Changing a nanobody against 3-hydroxyacyl-ACP dehydratase

The target is 3-hydroxyacyl-ACP dehydratase from Bacteroidota.

Target sequence: MLHDNLYKIDAFTNVDGKIEASLTIDAAHKIFEGHFPGQPVLPGVCMMQIFKELLEKANGQKLFMYQADSSKFLSMVDPHQTRRLNFVIDYTSTEGYIKANGILKSEDVTFLKLSNCSFKVEIN

Starting nanobody, numbered sequentially along the chain: EVQLVESGGGLVQPGRSLTLSCAASGFTSSVGLMGWYRQAPGKQRELVAAIDGEATKYADSVKGRFTISRDNAKNSIYLQMNSLRPEDTALYYCAAFDNSKLKLYWGQGTQVTVSS

Backbone model:
């Protein structure tokens, strides 16, 4: 769980299968000591985890990603230069399954584009 | 065990080009961000270029002259260094971040010397 650890949610809406979230990354987080020394960069796997956590928040259920048609890391996030990130997610929900697209961006810069990511509801 | 092996360094004249290679082996999980650092005598190690997927980042001093690329099939990254200058003289290190261990691994380095 990276929420309230690596990032906080500044704003969140979920209307008709569209999530819009504004996020702030904790630039002082210890992960940036090693990723990369002298030049902090938000890891791509953290962006994927944030995507999953936002979908879980919107749907009230824990999820497991089992497929993605495309995941493109287009630009690197420097948490000291990019104060606010926006995650825009479009999803559809069918009993036990979620299919979603996502874009992580700031102003005119796109950092991550996800296409046709498939999630299964995790059962305890 | 994780290993990063650099190659392609050498002595070249100013204005010439070199290509550095780094072969990564021994990773059991996905390798995320990879990059090149350099260290000149008496200076701190500095980032030169980094790559993760299609995203790239360059130090201001090398933008437009150096290009980082990645061959996922060979688990390798490359640094094409064009229009070399004497201030590019340094020991160049490959670095790779293991996403599962949250640990940065370093190669032994390859020397680049730019001199008339």
């Amino acid at each position: 769980m990276l929420h309230d650890n690596l990032y906080k949610i500044d704003a969140f809406t979920n209307v008709d299968g569209k999530i819009e979230a504004s996020l702030t990354i904790d630039a002082a987080h210890k992960i940036f000591e090693g990723h990369f020394p002298g030049q902090p960069v938000l890891p791509g796997v953290c962006m994927m985890q944030i995507f999953k956590e936002l979908l879980e928040k919107a749907n009230g259920q824990k999820l497991f990603m089992y497929q993605a048609d495309s995941s493109k890391f287009l630009s690197m996030v420097d948490p000291h230069q990019t104060r606010r990130l926006n995650f825009v997610i479009d999803y559809t929900s069918t009993e036990g399954y979620i299919k979603a697209n996502g874009i992580l961006k700031s102003e005119d810069v796109t950092f991550l584009k996800l296409s046709n990511c498939s999630f299964k509801v995790e059962i305890n | 065990e994780v290993q990063l092996v650099e190659s392609g360094g050498g002595l070249v004249q100013p204005g010439r080009s070199l290509t550095l290679s780094c072969a990564a082996s021994g990773f059991t999980s996905s390798v995320g961000l990879m990059g090149w650092y350099r260290q000149a005598p008496g200076k701190q190690r500095e980032l030169v270029a980094a790559i993760d997927g299609e995203a790239t980042k360059y130090a201001d001093s090398v933008k437009g002259r150096f290009t980082i690329s990645r061959d996922n099939a060979k688990n390798s990254i490359y640094l094409q260094m064009n229009s070399l200058r004497p201030e590019d003289t340094a020991l160049y290190y490959c670095a790779a971040f293991d996403n599962s261990k949250l640990k940065l691994y370093w190669g032994q380095g390859t020397q680049v010397t730019v001199s008339s």

Nothing here is measured in an experiment: the structures and the effects on binding are all computational predictions.

1. Is the nanobody predicted to bind better with K57R, in CDR2? No, about the same. The lysine rests against the target's Q39 and M76. Arginine keeps the M76 contact and hydrogen-bonds to Q39 and the backbone of target P40, while binder A50 loses touch with target F36. The gains and the loss may cancel out. The starting design remains the template, the best design so far and the basis for the next step.

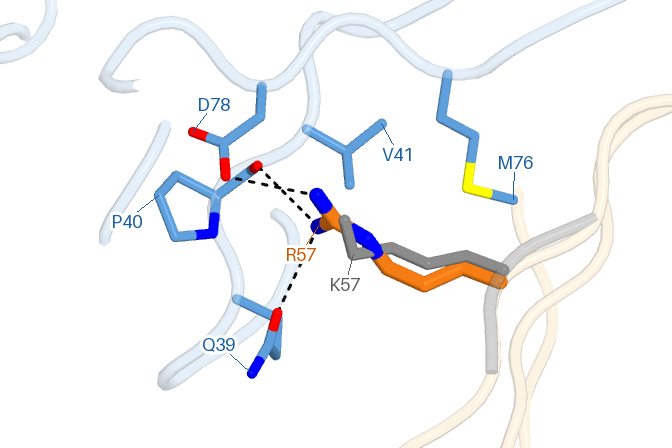
K57R beside target Q39, P40 and M76, with the old side chain gray, the new one orange and the target's residues blue. Dashes in these pictures mark polar contacts in a single prediction; the text follows the consensus of the predictions, so the two can differ.

2. Is A55H, also in CDR2, harmful or helpful? Very harmful, the prediction says. The alanine lies against the target's L74, S75 and M76, and its backbone hydrogen-bonds to that of target F73. With histidine, the binder cannot be placed reliably. A ring probably needs more room than these closely paired backbones allow.

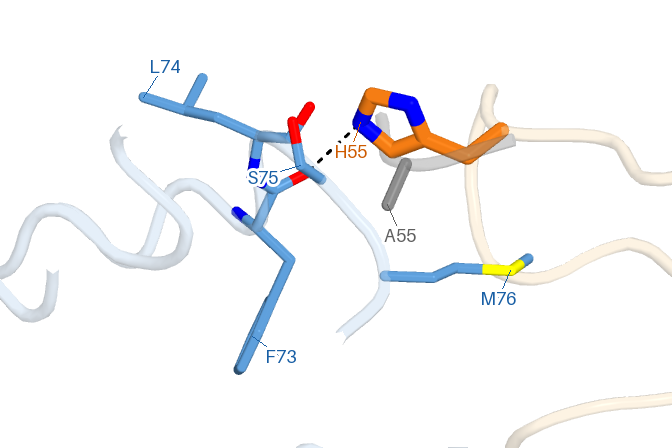
A55H with target F73, L74, S75 and M76.

3. Suppose someone swaps in L33I, in CDR1. Would that be an upgrade for predicted binding? No, more of a wash. Leucine and isoleucine are equally large and both hydrophobic, and both touch the target's H35, F36, V41 and M76. Moving the branch seems to matter little in this template, which keeps its leucine.

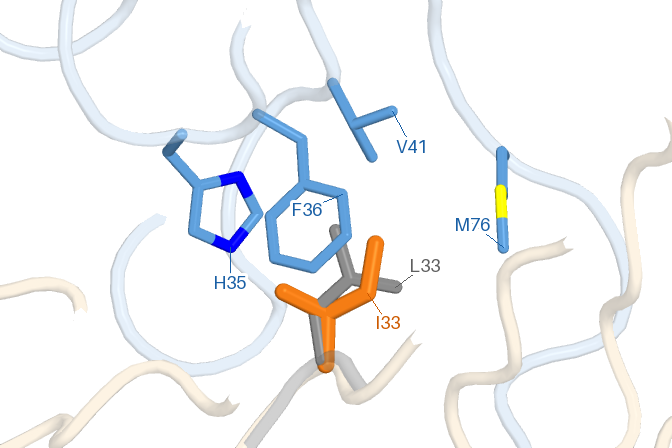
L33I among target H35, F36, V41 and M76.

4. What happens to predicted affinity with L33P? It falls steeply. Where leucine fills the space beside target H35, F36, V41 and M76, proline leaves no trustworthy model of the complex. It is shorter, restricts the backbone and lacks an amide hydrogen, so it may both underfill the site and distort CDR1.

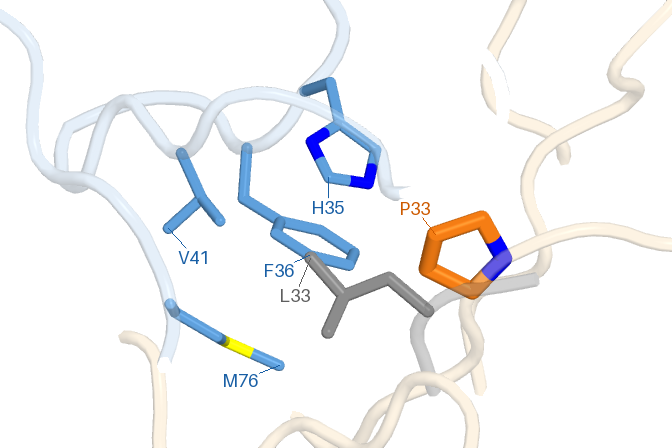
L33P with target H35, F36, V41 and M76.

5. Is binding expected to be better with D52E, in CDR2? Yes, better. The aspartate only grazes the target's G44, F73 and M76. Glutamate hydrogen-bonds to the backbone of G44 and leans on F73. The charge is the same, so the likely benefit is reach: an extra methylene brings the carboxylate up to the target's backbone. D52E joins the template.

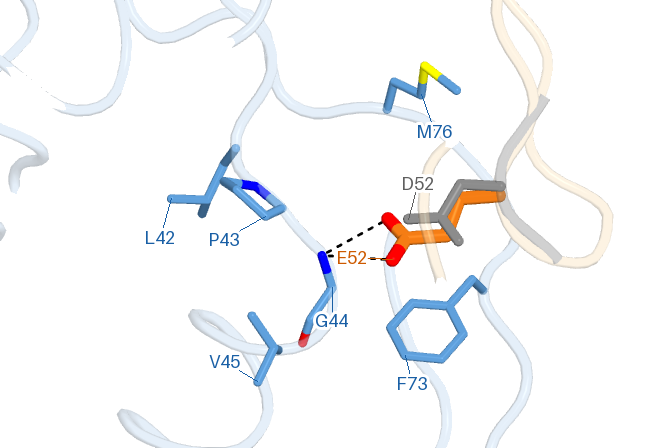
D52E near target G44, F73 and M76.

6. With E52 in place, is L33I harmful or helpful? Helpful, by the prediction. In this template leucine touches target H35, F36 and M76, and isoleucine adds V41. Elsewhere, binder L104 gains contact with target P37, and binder E52 comes away from target F73. The same change was neutral in step 3, which suggests that its value depends on how the rest of the binder sits. L33I is carried forward.

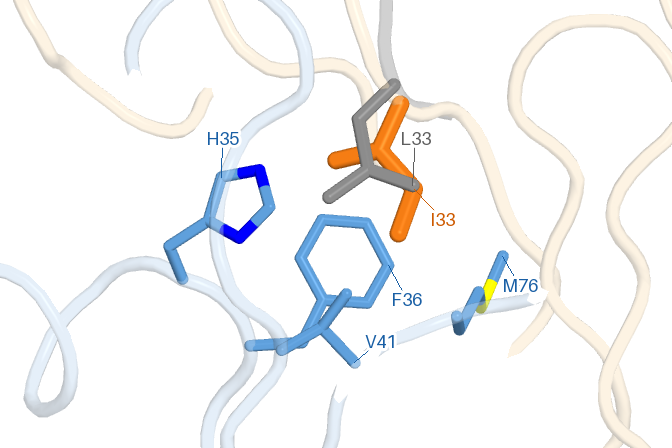
L33I in close-up with target H35, F36, V41 and M76.

7. Suppose F97V goes into CDR3. Would that be an upgrade? Yes, a predicted upgrade. Phenylalanine touches only target H35, whereas the smaller valine meets both H35 and F36. Binder A95 now reaches F36 too, and binder L102 meets target I31 and P43, although binder K57 leaves target M76. Removing the bulky ring plausibly lets the loop settle closer. The template takes on F97V.

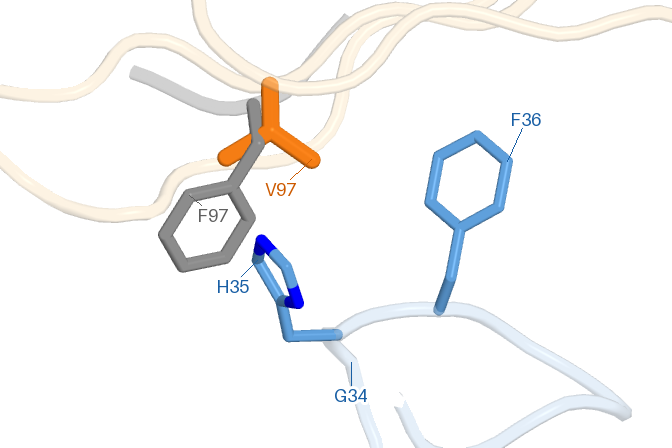
F97V beside target G34, H35 and F36.

8. How does predicted affinity respond to N99D, in CDR3? It falls. Asparagine and aspartate both sit against the target's V45, so the contacts alone do not explain the drop. One possibility is the cost of holding a negative charge beside a hydrophobic side chain. N99 stays.

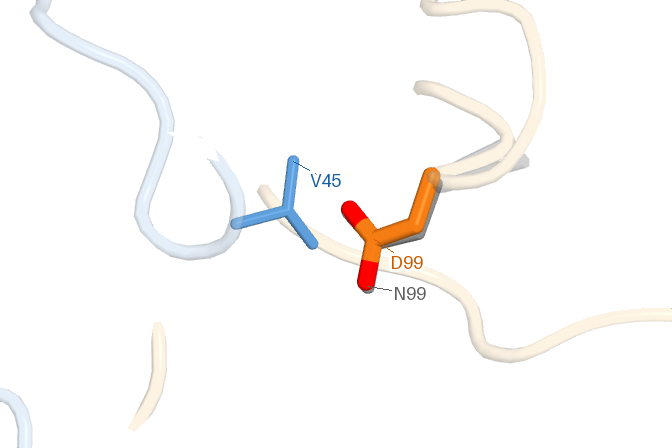
N99D next to target V45.

9. Does the modelled nanobody bind better with A55I, in CDR2? No, far worse. Alanine fits against target L74, S75 and M76 while pairing backbones with F73, but isoleucine yields no dependable binding arrangement. Since a hydrophobic side chain fares as badly as histidine did, size looks like the shared problem.

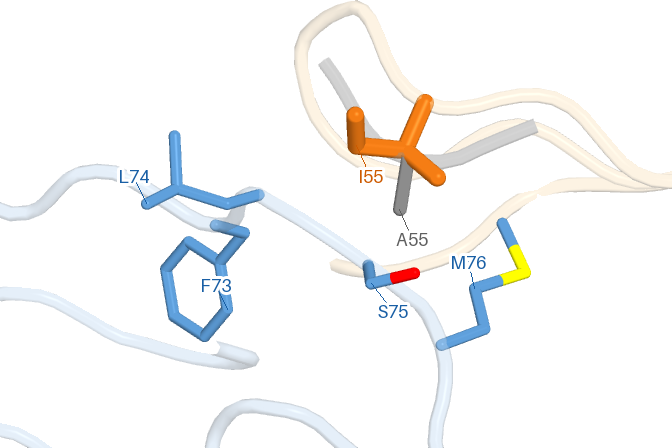
A55I alongside target F73, L74, S75 and M76.

10. Is N99V harmful or helpful for predicted binding? Very harmful, apparently. Valine might seem a natural partner for target V45, which the asparagine touches, yet the binder's position becomes uncertain and there are no new contacts to interpret. Together with N99D, this hints that CDR3 relies on asparagine's neutral amide or its backbone preferences.

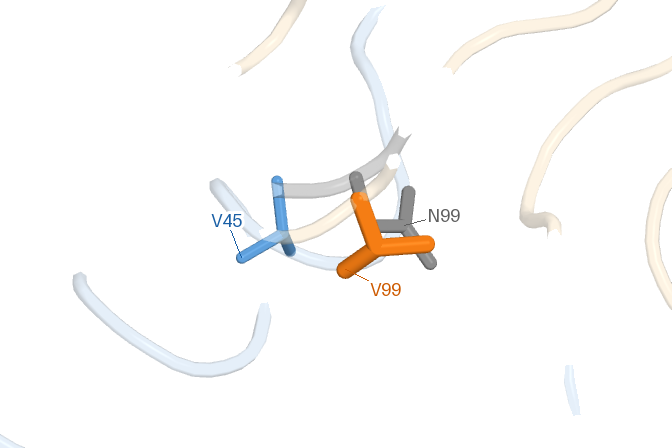
N99V with target V45.

11. Suppose someone makes the CDR3 change L104M. Would predicted binding get an upgrade? No, a large downgrade. Methionine touches target F36 and P37 just as leucine does, but binder A95 loses its contact with F36. A new salt bridge from binder K57 to target D78 does not make up the difference. The longer, more flexible chain may unsettle the local packing, though the contacts hardly account for so large a drop.

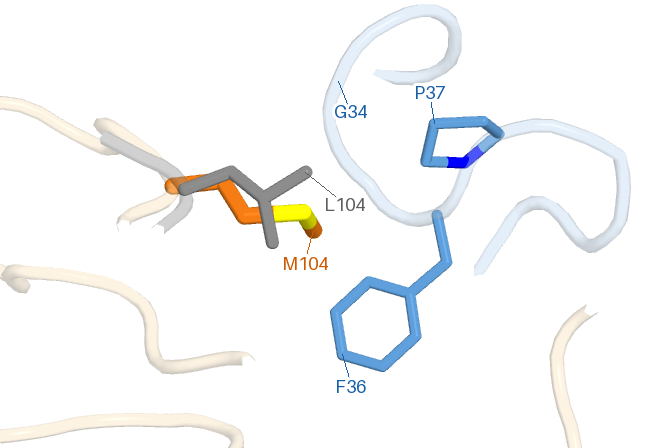
L104M near target G34, F36 and P37.

12. What does A95N, in CDR3, do to predicted affinity? It lowers it sharply. Both side chains touch target F36, but with asparagine, binder framework residue Y37 no longer rests on target P37. The bridge from binder K57 to target D78 appears again. A larger, polar amide is probably a poor fit in a close space beside an aromatic ring.

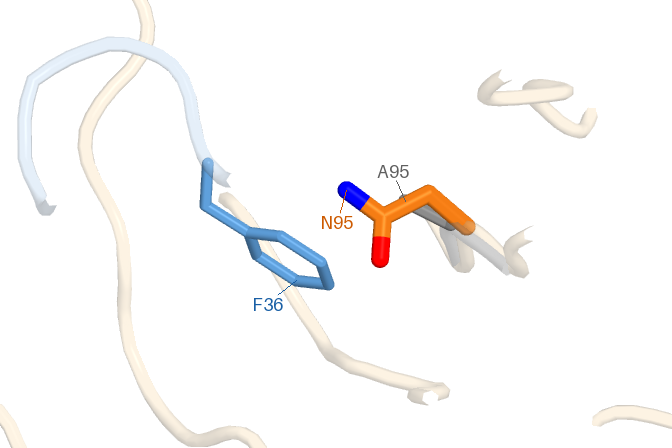
A95N beside target F36.

13. Is the nanobody expected to bind better with L102P, in CDR3? No, much worse. Leucine reaches the target's I31 and P43, while proline merely brushes target H35. The losses spread, with binder I33, Y37 and A95 giving up their packing against target H35, P37 and F36, respectively. Proline likely bends the loop as well as removing a hydrophobic contact.

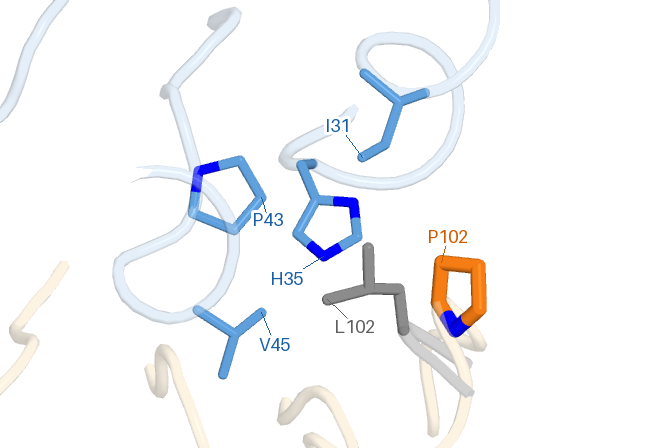
L102P with target I31, H35 and P43.

14. Is V97T harmful or helpful? Strongly harmful, as computed. Threonine has nearly valine's shape and still touches target H35 and F36, but it puts a hydroxyl where a methyl was, which is probably costly against these rings. Binder I33 also trades target H35 and M76 for P43, and binder A50 loses target F36. New contacts from binder E52 to target F73 and binder K57 to target D78 do not compensate.

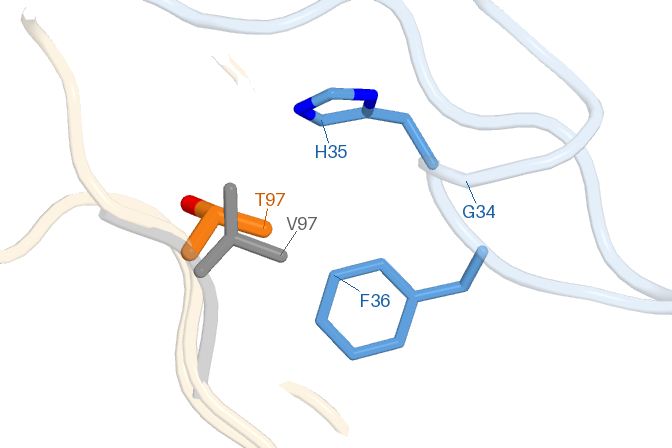
V97T next to target G34, H35 and F36.

15. Suppose L104P is swapped into CDR3. Would that be an upgrade? Yes, an upgrade in predicted binding. Leucine lies on target F36 and P37, and proline lies on G34 and P37. Binder framework residue W106 now reaches P37 as well, though binder L102 lets go of target I31. Unlike the long methionine, a compact ring may steady the loop and let the framework approach. L104P enters the template.

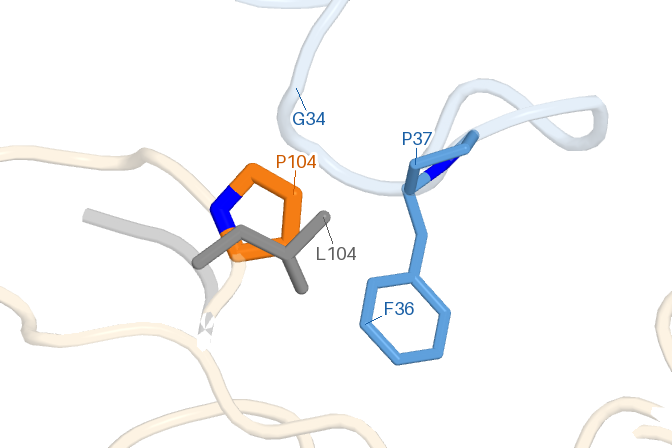
L104P beside target G34, F36 and P37.

16. Which way does predicted affinity move with K57V, in CDR2? Down, by a lot. In this template lysine touches target Q39, and valine keeps that contact while adding target M76. However, binder A50 loses M76 and binder W106 loses target P37. Arginine was tolerated here, so the position may need a long, positively charged side chain.

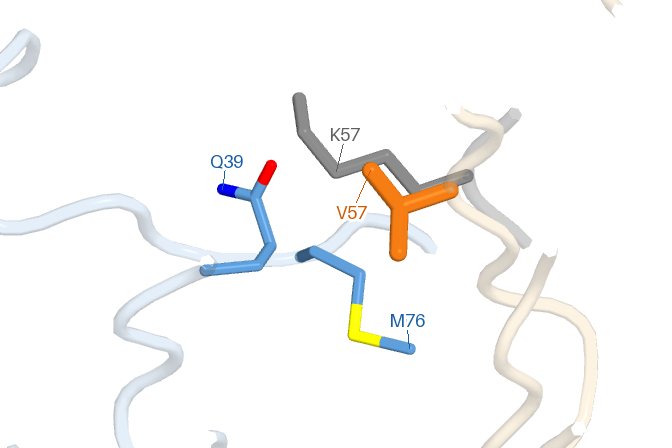
K57V with target Q39 and M76.

17. Is predicted binding better with L102I? No, far worse. Leucine rests on target P43, whereas isoleucine moves to target I31 and H35. Binder A95 loses target F36, even as binder E52 meets target F73 and binder K57 bridges to target D78. Branching next to the backbone may redirect the side chain. Proline here also gave up the P43 and F36 contacts, which suggests that they matter.

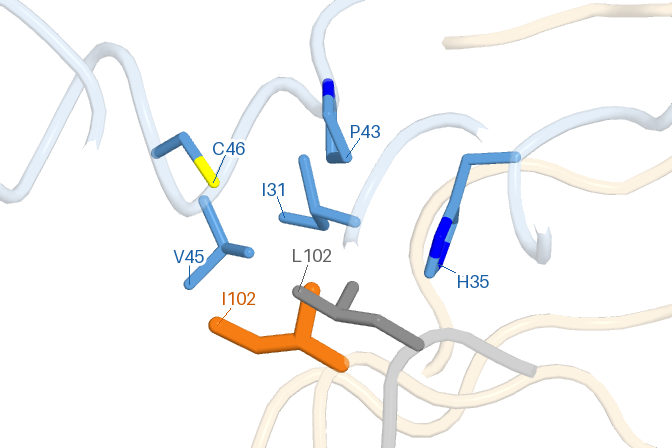
L102I among target I31, H35 and P43.

18. Is E52D, a return to the starting residue, harmful or helpful? Very harmful, in the prediction. Aspartate keeps glutamate's hydrogen bond to the backbone of target G44. But binder I33 exchanges target H35 and M76 for P43, and binder Y37 stops resting on target P37. Binder K57 and L102 gain contacts with target D78 and I31, respectively. The shorter side chain may hold its bond only by pulling the interface out of position.

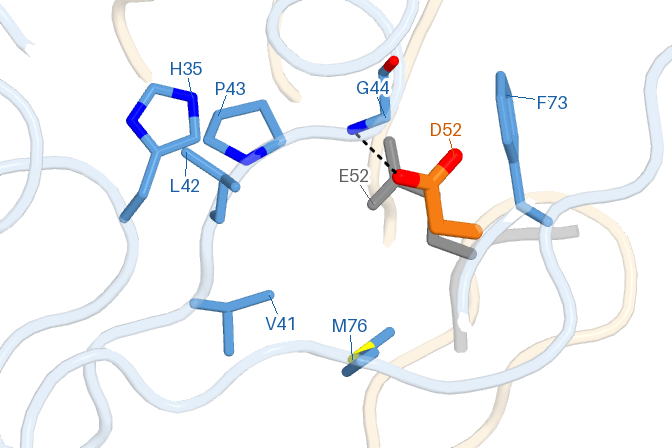
E52D near target H35, P43, G44 and M76.

19. Suppose someone restores the CDR1 leucine with I33L. Would that be an upgrade? No, a large predicted downgrade. Leucine keeps target F36, V41 and M76 but loses H35, and binder P104 and W106 both come off target P37. Binder L102 gains contact with target I31 and a backbone hydrogen bond to H35, without rescuing the design. A swap that made little difference in step 3 now matters greatly, perhaps because the surrounding changes favor isoleucine's shape.

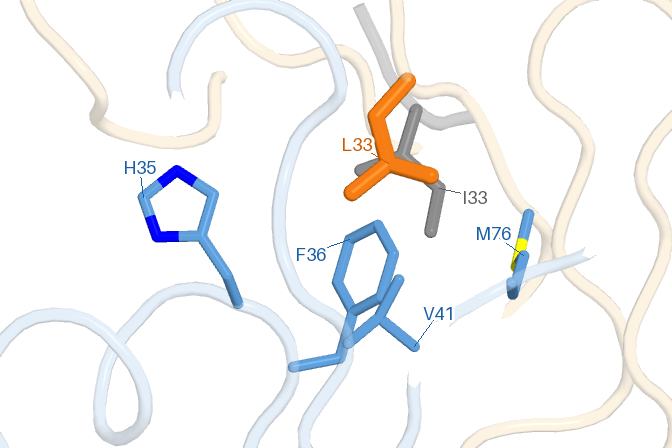
I33L with target H35, F36, V41 and M76.

The best design is the template from step 15, carrying L33I, D52E, F97V and L104P. It is predicted to bind far better than the starting nanobody, and its interface is modelled with confidence.

Final sequence: EVQLVESGGGLVQPGRSLTLSCAASGFTSSVGIMGWYRQAPGKQRELVAAIEGEATKYADSVKGRFTISRDNAKNSIYLQMNSLRPEDTALYYCAAVDNSKLKPYWGQGTQVTVSS

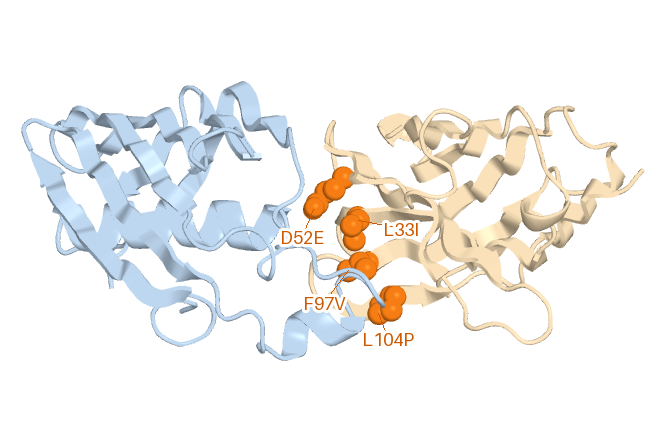
The whole final complex, with the target pale blue, the binder pale orange and the side chains that differ from the start as orange spheres.

What does this target want from a binder? The predictions favor compact, nonpolar packing around its G34, H35, F36 and P37. On the binder, that means isoleucine at 33, alanine at 95, valine at 97 and proline at 104, supported by Y37, L47, A50 and W106. Binder Y37 also hydrogen-bonds to the backbone of target P37, and leucine at binder position 102 extends the packing to target P43.

In CDR2, the predictions favor glutamate at 52, long enough to reach the backbone of target G44 comfortably, and a small alanine at 55, where binder residues 54 and 55 pair with the backbone of target F73. Binder position 57 does best with lysine or arginine, and position 99 in CDR3 with asparagine.

They disfavor bulk at binder position 55, polar groups at 95 and 97, valine at 57 or 99, aspartate at 99, methionine at 104, and proline at 33 or 102. Even swaps between leucine and isoleucine can be costly, and their effect can shift with the template. An added contact is no guarantee either: the salt bridge to target D78 repeatedly turns up in designs that lose packing elsewhere and are predicted to bind much worse.